Nanobody recognition of a MarR family regulator

An arginine on a β-strand offers a partner two things: backbone groups for hydrogen bonding and a long side chain to lie against. One such residue sat at the centre of the site studied here, on a MarR family winged helix-turn-helix transcriptional regulator from Actinomycetes. All structures and outcomes came from computer prediction, and none was measured at the bench.

Target sequence: MQEAGLTPLPPAELEVLRYVLDAPGVSVSTLARDLGLHASNASTMVRGLVARGLIHRDPDPHDRRSVQLRPTINAIHAMARIENAWAEIFADALGSLSDKERAALAEAVPALRALGDSLRVRRTRPQS

Starting nanobody: EVQLVESGGGLVQAGGSLRLSCVASGIDIEDDALAWYRQPPGNERDWVATINPFFTYYADSVKGRFTVSRDNAKNTLYLQMNSLEPEDTATYYCWDEIDLIWGQGTLVTVSS

In silico complex, binder last:
């Protein structure tokens, strides 16, 4: 966990980092809108992640007044190691389940995916 | 007031070496995230190298030839440029990723 560089990140900052990992080159304003954050809160979180060596703020070559957010190599490696560790934990846990329990989980996957999709839409689209 | 001032540019023959300096004032560079960019004549600024407290990166075109470092006591970022080629001719700038500040630049000309 020390080599991960993510401990201890508050959940909101981890969510920001994950967004940047999935969308390298994103602006702070786009990130703030998509995550439902006030612009000042997003800017503060990004600055903290830059100071921790997890995000770069690169000048936009086509707009010198704006910056592009990109993950650092350290952040990419740290997130991959965490994800691999969790995948192994889940594989072990699944191996200890009965065949019936594994089948039930497999049948639930479409519903869980639909729920996850619903929660993402609520976070990225305002409702009035 | 945060300022970055580059120096050390000049004319050098191909194969030669040059060390650029970027002196910071108004901030402490020890925990800062800093980078070198360069702008060849008639072209856009290109990233060269980045240093922060955790790691150092280099563009592929300079890897193995350039070394970035800092001297915290002098509050100065350095770019050591070895095995210079005419394609390295550019104005070199330092960039502060935390405060979003550019220096004024220093011109490097590499002749054949």
């Amino acid at each position: 966990m020390q080599e991960a560089g993510l401990t201890p990140l508050p959940p909101a900052e981890l969510e920001v980092l994950r967004y940047v990992l999935d969308a390298p080159g994103v602006s702070v304003s786009t990130l703030a809108r998509d995550l439902g954050l006030h612009a000042s809160n997003a800017s503060t979180m990004v600055r903290g992640l830059v100071a921790r060596g997890l995000i770069h703020r690169d000048p936009d070559p086509h707009d010198r007044r704006s910056v592009q957010l990109r993950p650092t190599i350290n952040a990419i490696h740290a997130m991959a190691r965490i994800e691999n560790a969790w995948a192994e934990i889940f594989a072990d846990a699944l191996g200890s389940l009965s065949d019936k329990e594994r089948a039930a989980l497999a049948e639930a996957v479409p519903a869980l995916r639909a729920l996850g999709d619903s929660l993402r839409v609520r976070r990225t689209r305002p409702q009035s | 007031e945060v300022q970055l001032v580059e120096s050390g540019g000049g004319l050098v023959q191909a194969g030669g070496s040059l060390r650029l300096s970027c002196v910071a004032s108004g901030i402490d560079i020890e925990d800062d995230a800093l980078a070198w960019y360069r702008q060849p004549p008639g072209n856009e600024r290109d990233w060269v190298a980045t240093i922060n407290p955790f790691f150092t990166y280099y563009a592929d075109s300079v890897k193995g030839r350039f070394t970035v470092s800092r001297d915290n006591a002098k509050n100065t970022l350095y770019l050591q440029m070895n095995s210079l080629e005419p394609e390295d001719t550019a104005t070199y700038y330092c960039w502060d990723e935390i405060d979003l500040i550019w220096g004024q630049g220093t011109l490097v000309t590499v002749s054949s």

Numbering is sequential along each chain, rather than by an antibody scheme. The central residue was the target's Arg57, which hydrogen bonded with Trp95, Glu97 and Ile98 of the nanobody's third binding loop, CDR3. Nearby, the binder's Asp99 formed a salt bridge with the target's Arg47. CDR2 laid Phe54, Phe55 and Tyr57 across a second patch, around the target's Gly53, His56 and Asn74. Every replacement was made in the binder, on the running best, which began as the starting design.

Given phenylalanine 54 to leucine and glutamate 97 to glutamine, the binder was predicted to bind worse. Phe54 had rested on the target's Arg52 and Gly53, while Glu97 had bonded through its backbone to the target's Arg57. Glutamine removed a negative charge near the target's Asp58, which might have been expected to help, but the variant had no reliable placement to explain the loss.

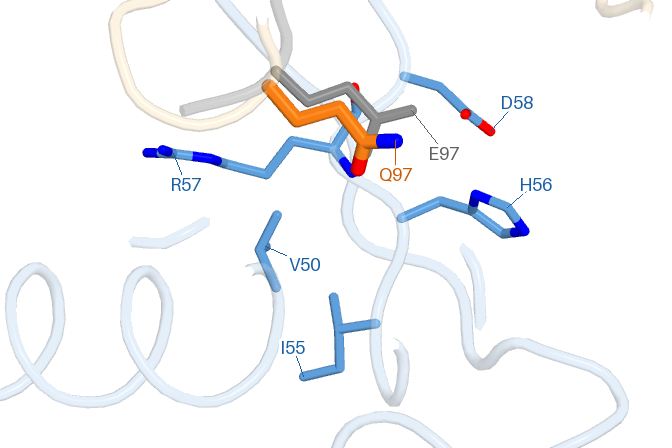
Glutamate 97 to glutamine near target His56, Arg57 and Asp58, with the old side chain gray, the new one orange and target residues blue. Throughout, dashed lines are the polar contacts of just the one model drawn; the description keeps to bonds found in a majority of the models.

The variant with alanine 33 to lysine and asparagine 52 to histidine was, as modelled, a weaker binder. The original residues had only grazed the target's Val50 and Gly53, respectively. Larger side chains may have lacked room, though the new pose was too uncertain to tell.

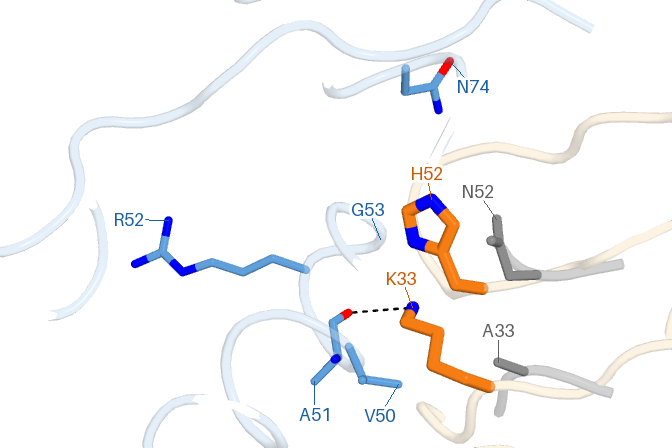
Alanine 33 to lysine and asparagine 52 to histidine near target Val50 and Gly53.

Predicted affinity after phenylalanine 54 to leucine and phenylalanine 55 to aspartate was greatly improved. Leu54 kept the old contacts with the target's Arg52 and Gly53 and also reached Asn74. Phe55 had covered the target's Gly53, His56, Thr72 and Asn74, whereas Asp55 merely brushed Asn74. Meanwhile the binder's Asn52 settled against the target's Gly53, and Tyr57 gained a hydrogen bond to the target's Asn74. Shedding two bulky rings perhaps let the loop seat better. Both replacements entered the running best.

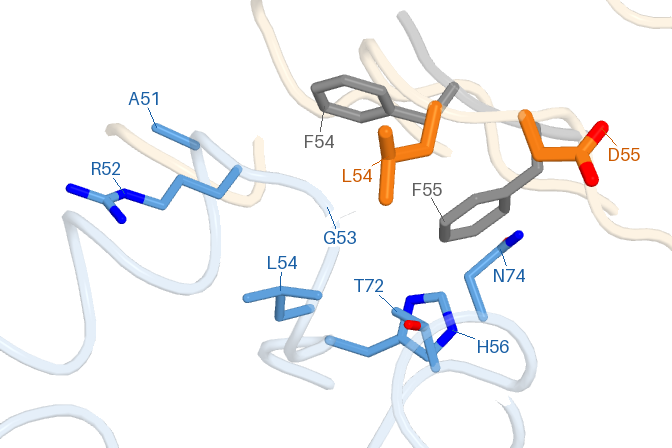
Phenylalanine 54 to leucine and phenylalanine 55 to aspartate near target Arg52, Gly53, His56 and Asn74.

With aspartate 55 to phenylalanine and leucine 100 to proline, the binder was expected to bind far worse, and no dependable complex emerged. Asp55 had hardly touched the target, but Leu100 had lain against the target's Arg57 and Val67. Proline shortens that reach and constrains the backbone, and the restored ring may also have unsettled CDR2.

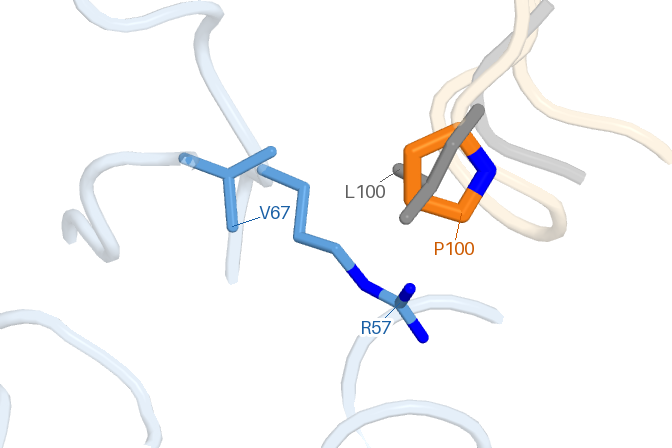
Leucine 100 to proline near target Arg57 and Val67.

The variant carrying tyrosine 57 to glutamate and tryptophan 95 to leucine appeared much weaker in the model, with no settled pose. Tyr57 had spanned the target's His56, Thr72, Ile73 and Asn74. Trp95 had covered the target's Pro59 and Val67 and bonded to the backbone of Arg57. Each ring combined a broad face with a hydrogen-bond donor, which neither substitute could offer.

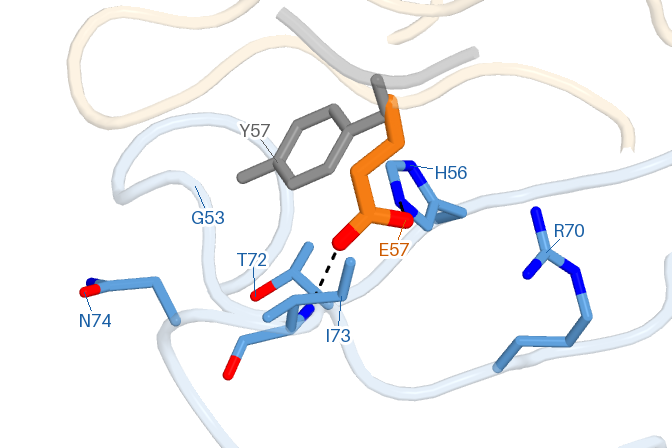
Tyrosine 57 to glutamate near target His56, Thr72, Ile73 and Asn74.

After asparagine 52 to arginine and leucine 54 to phenylalanine, computed affinity was sharply reduced. Both original residues had pressed on the target's Gly53, where the absence of a side chain permits close approach. Extra bulk plausibly prevented that approach, although the variant could not be positioned with confidence.

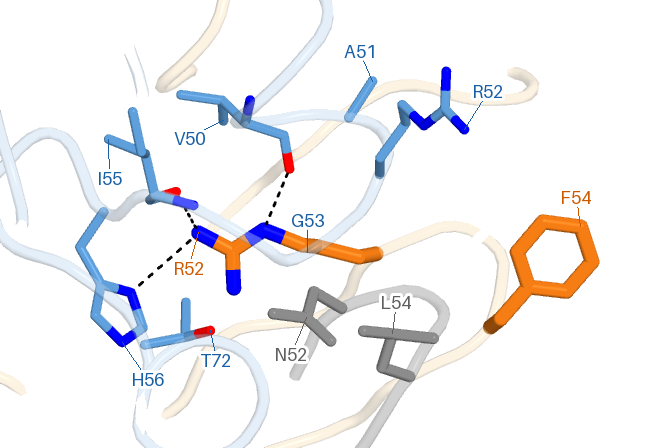
Asparagine 52 to arginine and leucine 54 to phenylalanine near target Arg52 and Gly53.

Given isoleucine 98 to aspartate and leucine 100 to isoleucine, the binder was likely to bind much worse. Ile98 had nestled against the target's Arg47, Val50 and Ala51. Aspartate might complement the arginine, but would put a charge against two nonpolar residues, while isoleucine altered the shape facing the target's Val67. No trustworthy pose was available to test either explanation.

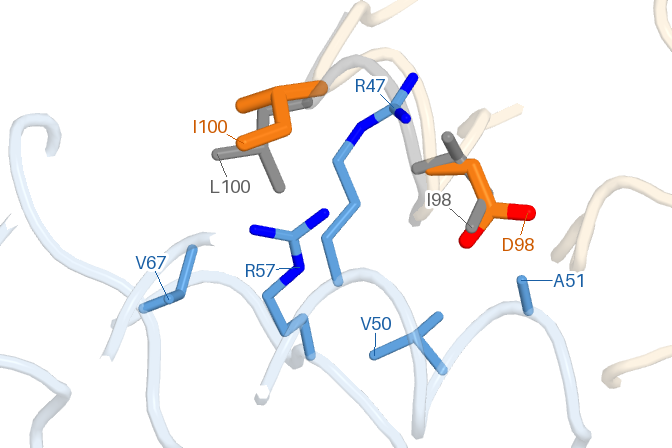
Isoleucine 98 to aspartate and leucine 100 to isoleucine, overlaid on the earlier pose near target Arg47, Val50, Arg57 and Val67.

Modelled with the target, the variant with isoleucine 98 to leucine and leucine 100 to lysine seemed a far weaker binder, and its placement was uncertain. Leucine preserved the nonpolar character facing the target's Val50 but moved the branch point. Lysine brought a positive charge to where Leu100 had met the target's Arg57, a possible source of repulsion.

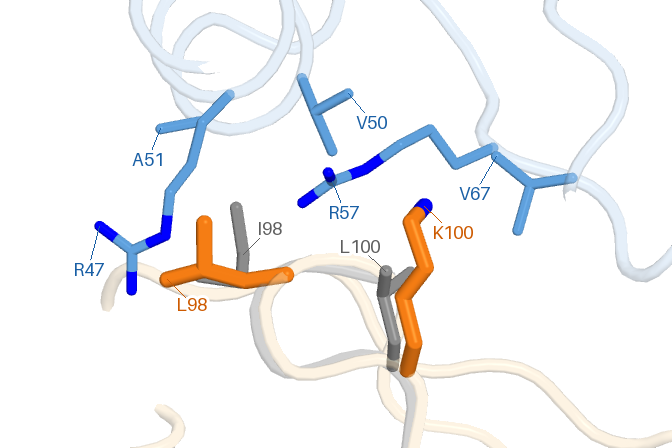
Isoleucine 98 to leucine and leucine 100 to lysine, overlaid on the earlier pose near target Val50, Arg57 and Val67.

Predicted affinity after aspartate 55 to isoleucine and isoleucine 98 to valine was much reduced, with no clear binding arrangement. Valine is one carbon shorter and may have left a gap against the target's Val50 and Ala51. Equally, a nonpolar residue may have been unsuited to position 55, beside the target's polar Asn74.

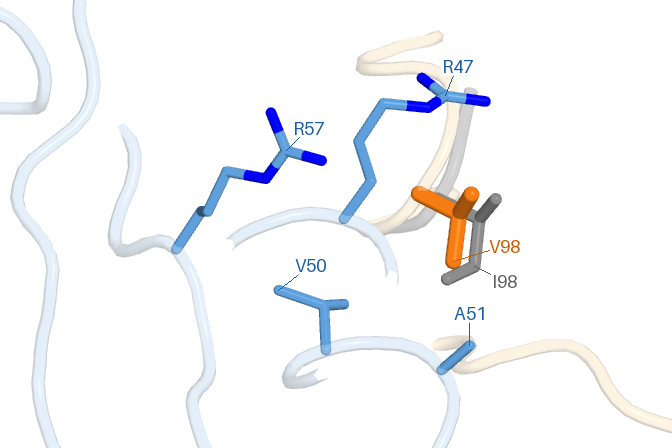
Isoleucine 98 to valine near target Arg47, Val50 and Ala51.

With threonine 50 to glutamine and leucine 100 to glutamate, the binder was predicted to bind far worse. Thr50 had lain against the target's His56, and Leu100 against its Arg57 and Val67. The new contacts were unresolved, but a charge opposite to the arginine's did not rescue the pair. Leu100 may have been valuable chiefly as a nonpolar surface.

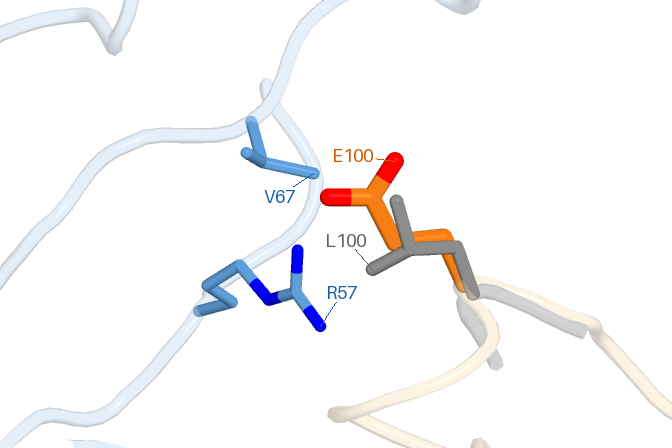
Leucine 100 to glutamate, overlaid on the earlier pose near target Arg57 and Val67.

The variant with aspartate 32 to arginine and proline 53 to arginine was, as modelled, a stronger binder. Asp32 had made no steady contact, and Pro53 had only skimmed the target's Ala51. The new Arg53 lay against the target's Arg52, while Arg32 came near the target's Arg47. The binder's Leu54 lost contact with the target's Arg52, as did Glu97 with the target's His56. Arginines can stack despite their like charge, but these contacts did not readily explain the gain. The pair was carried into the running best.

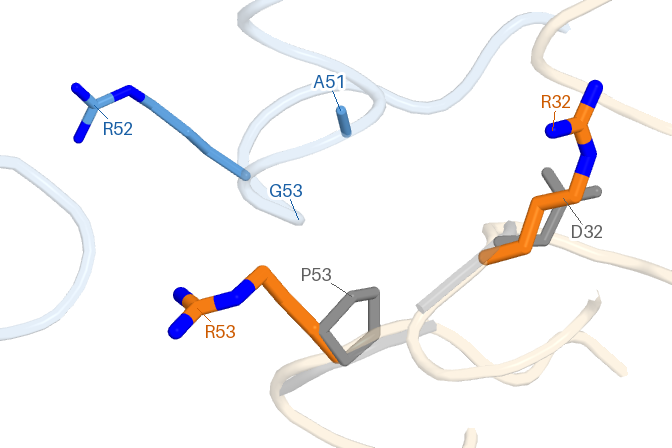
Proline 53 to arginine and aspartate 32 to arginine, shown with target Ala51, Arg52 and Gly53.

Following asparagine 52 to phenylalanine and tyrosine 57 to phenylalanine, expected affinity fell steeply, and no credible pose remained. Phe57 lacked the hydroxyl that had probably bonded to the target's Asn74. Phe52 put a large ring where asparagine had fitted against the target's Gly53. Either could have been responsible.

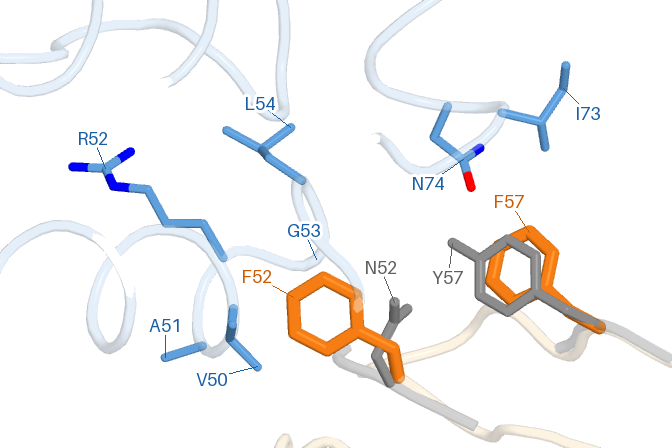
Tyrosine 57 and asparagine 52 each to phenylalanine, overlaid on the earlier pose near target Gly53, Ile73 and Asn74.

Given leucine 54 to aspartate and tyrosine 57 to lysine, the binder was expected to bind much worse. Leu54 had covered the target's Gly53 and Asn74, next to the surface occupied by Tyr57. Charged groups are costly to withdraw from water and presumably suited this largely uncharged patch poorly, though the prediction yielded no firm placement.

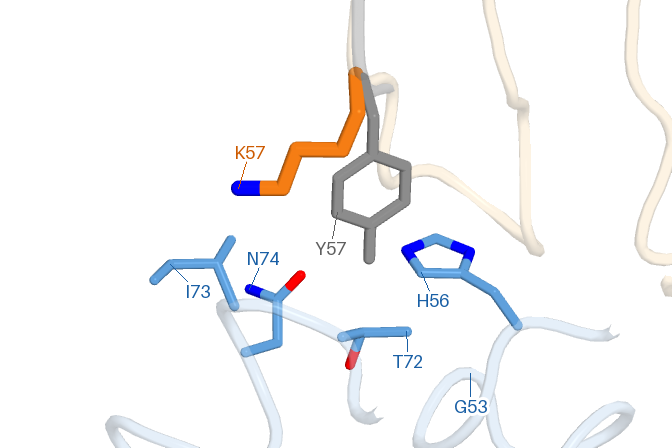
Tyrosine 57 to lysine, overlaid on the earlier pose near target His56, Thr72, Ile73 and Asn74.

The variant with arginine 53 to proline and leucine 54 to phenylalanine, both reversions, was seemingly far weaker in the model. Pro53 gave up the target's Arg52 and again only skimmed Ala51. Phe54 touched the target's Ala4, Arg52 and Gly53 but not Asn74, and the binder's Asn52 lost its hold on the target's Gly53. Together they apparently loosened the seating of CDR2.

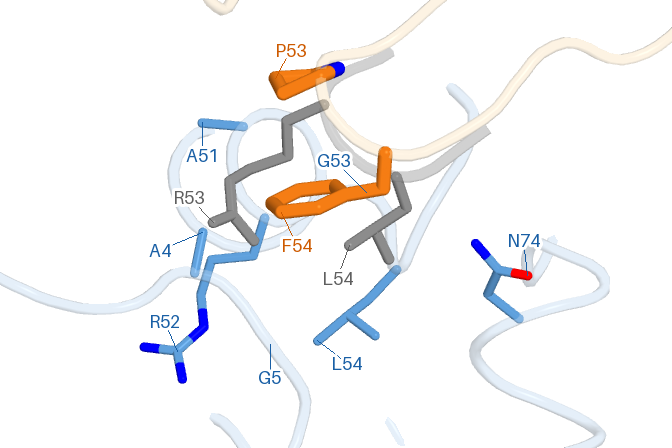
Leucine 54 to phenylalanine and arginine 53 to proline near target Ala4, Arg52, Gly53 and Asn74.

Computed affinity after leucine 54 to phenylalanine and tyrosine 57 to asparagine was reduced. Phe54 retained the target's Gly53 and Asn74 and added Ala4 and Gly5, while the binder's Thr50 and Glu97 gained contacts with the target's His56. However, Asn57 barely reached the target's Ile73, and the binder's Arg53 left the target's Arg52. The new contacts seemingly could not repay these losses.

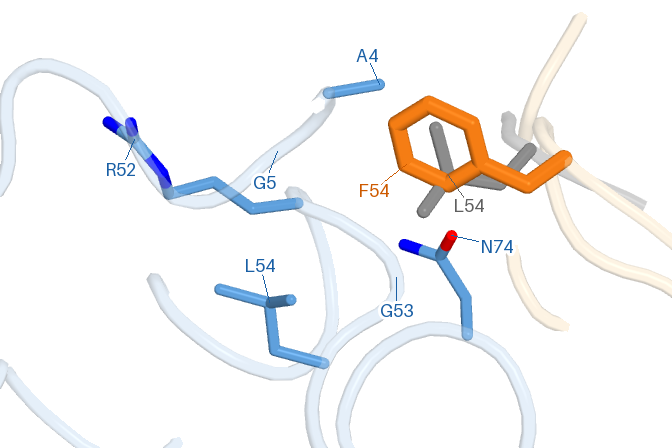
Leucine 54 to phenylalanine near target Ala4, Gly5, Gly53 and Asn74.

With aspartate 55 to asparagine and tryptophan 95 to phenylalanine, the binder was likely to bind far worse, and its position was left in doubt. Phenylalanine could in principle still cover the target's Pro59, but lacks the ring NH for bonding to the backbone of the target's Arg57. The loss of charge at position 55 may also have counted.

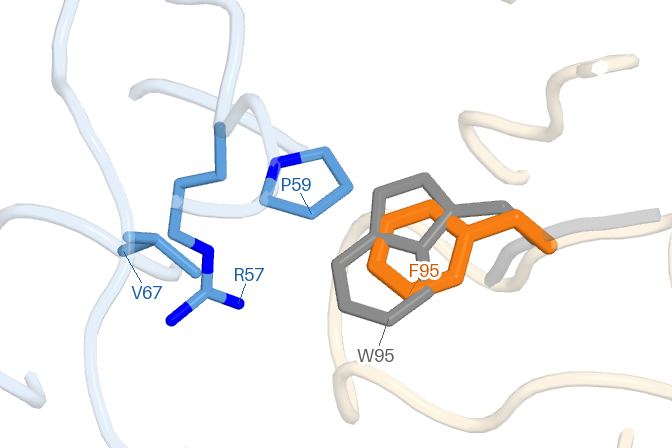
Tryptophan 95 to phenylalanine, overlaid on the earlier pose near target Arg57, Pro59 and Val67.

The variant combining leucine 54 to phenylalanine with aspartate 55 to asparagine was modelled as a much weaker binder. Asn55 brushed the target's Asn74 as aspartate had, but Phe54 kept only the target's Gly53. The binder's Arg53 lost the target's Arg52, and Tyr57 lost its hydrogen bond to the target's Asn74. The effects thus seemed to spread along the loop.

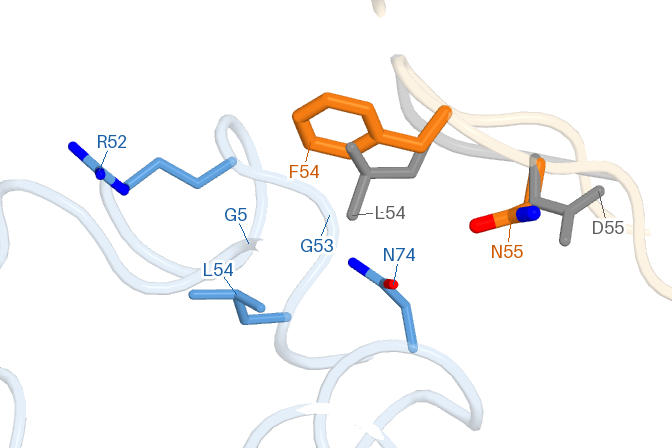
Leucine 54 to phenylalanine and aspartate 55 to asparagine near target Arg52, Gly53 and Asn74.

Predicted affinity after aspartate 31 to methionine and glutamate 97 to aspartate was greatly reduced. Asp31 had scarcely met the target's Ala51, whereas Glu97 had hydrogen bonded with the target's Arg57, backbone included. A shorter side chain might have disturbed that geometry, but without a reliable pose the cause stayed open.

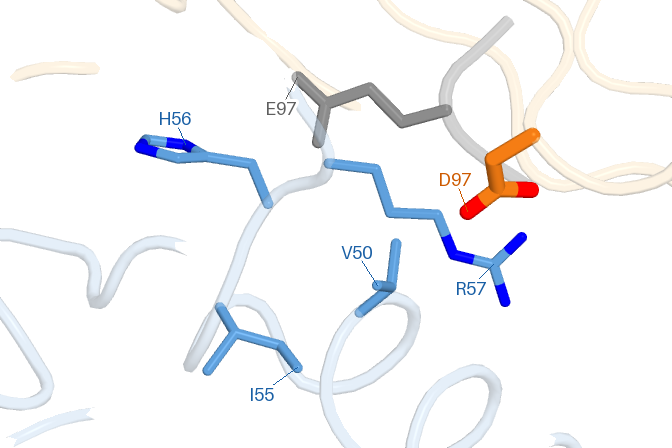
Glutamate 97 to aspartate near target Ile55, His56 and Arg57.

Given asparagine 52 to serine and tyrosine 57 to arginine, the binder was predicted to bind much worse. Ser52 only grazed the target's Gly53 and His56. The new Arg57 lay on and hydrogen bonded to the target's His56 but abandoned Thr72, Ile73 and Asn74. The binder's Leu54 left the target's Gly53 and gained a backbone bond to Asn74, while Thr50 and Glu97 met the target's His56. Fresh hydrogen bonds apparently could not replace broad, close packing.

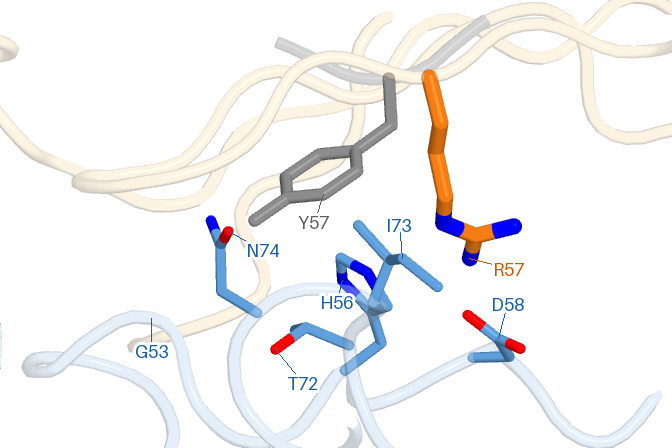
Tyrosine 57 to arginine near target His56, Thr72, Ile73 and Asn74.

The best design overall therefore carried Arg32, Arg53, Leu54 and Asp55. It was predicted to bind far better than the starting nanobody, with moderate confidence in the modelled interface.

Final nanobody: EVQLVESGGGLVQAGGSLRLSCVASGIDIEDRALAWYRQPPGNERDWVATINRLDTYYADSVKGRFTVSRDNAKNTLYLQMNSLEPEDTATYYCWDEIDLIWGQGTLVTVSS

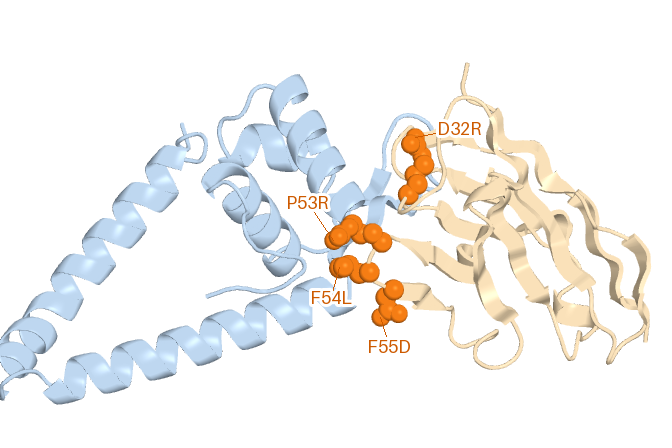
The final complex, with the target pale blue, the binder pale orange and side chains that differ from the start as orange spheres.

Because replacements came in pairs, preferences at single positions remained inferences. Around the target's Arg57, the predictions favored an intact CDR3: Trp95 for its broad ring and hydrogen-bond donor, Glu97 for polar bonding, and nonpolar Ile98 and Leu100 against the target's Val50 and Val67, respectively. The binder's Asp99 salt bridge, and its Tyr37 and Trp102 on the target's Pro59, were retained but never varied.

At the patch around the target's Gly53 and Asn74, the predictions favored a compact Asn52, an aliphatic Leu54, a small acidic Asp55 and the ring and hydroxyl of Tyr57, with Arg32 and Arg53 as a less easily explained pair nearby. They argued against added bulk at binder positions 52, 54 and 55, charge in place of nonpolar packing, and even conservative replacements at the CDR3 contacts or Tyr57.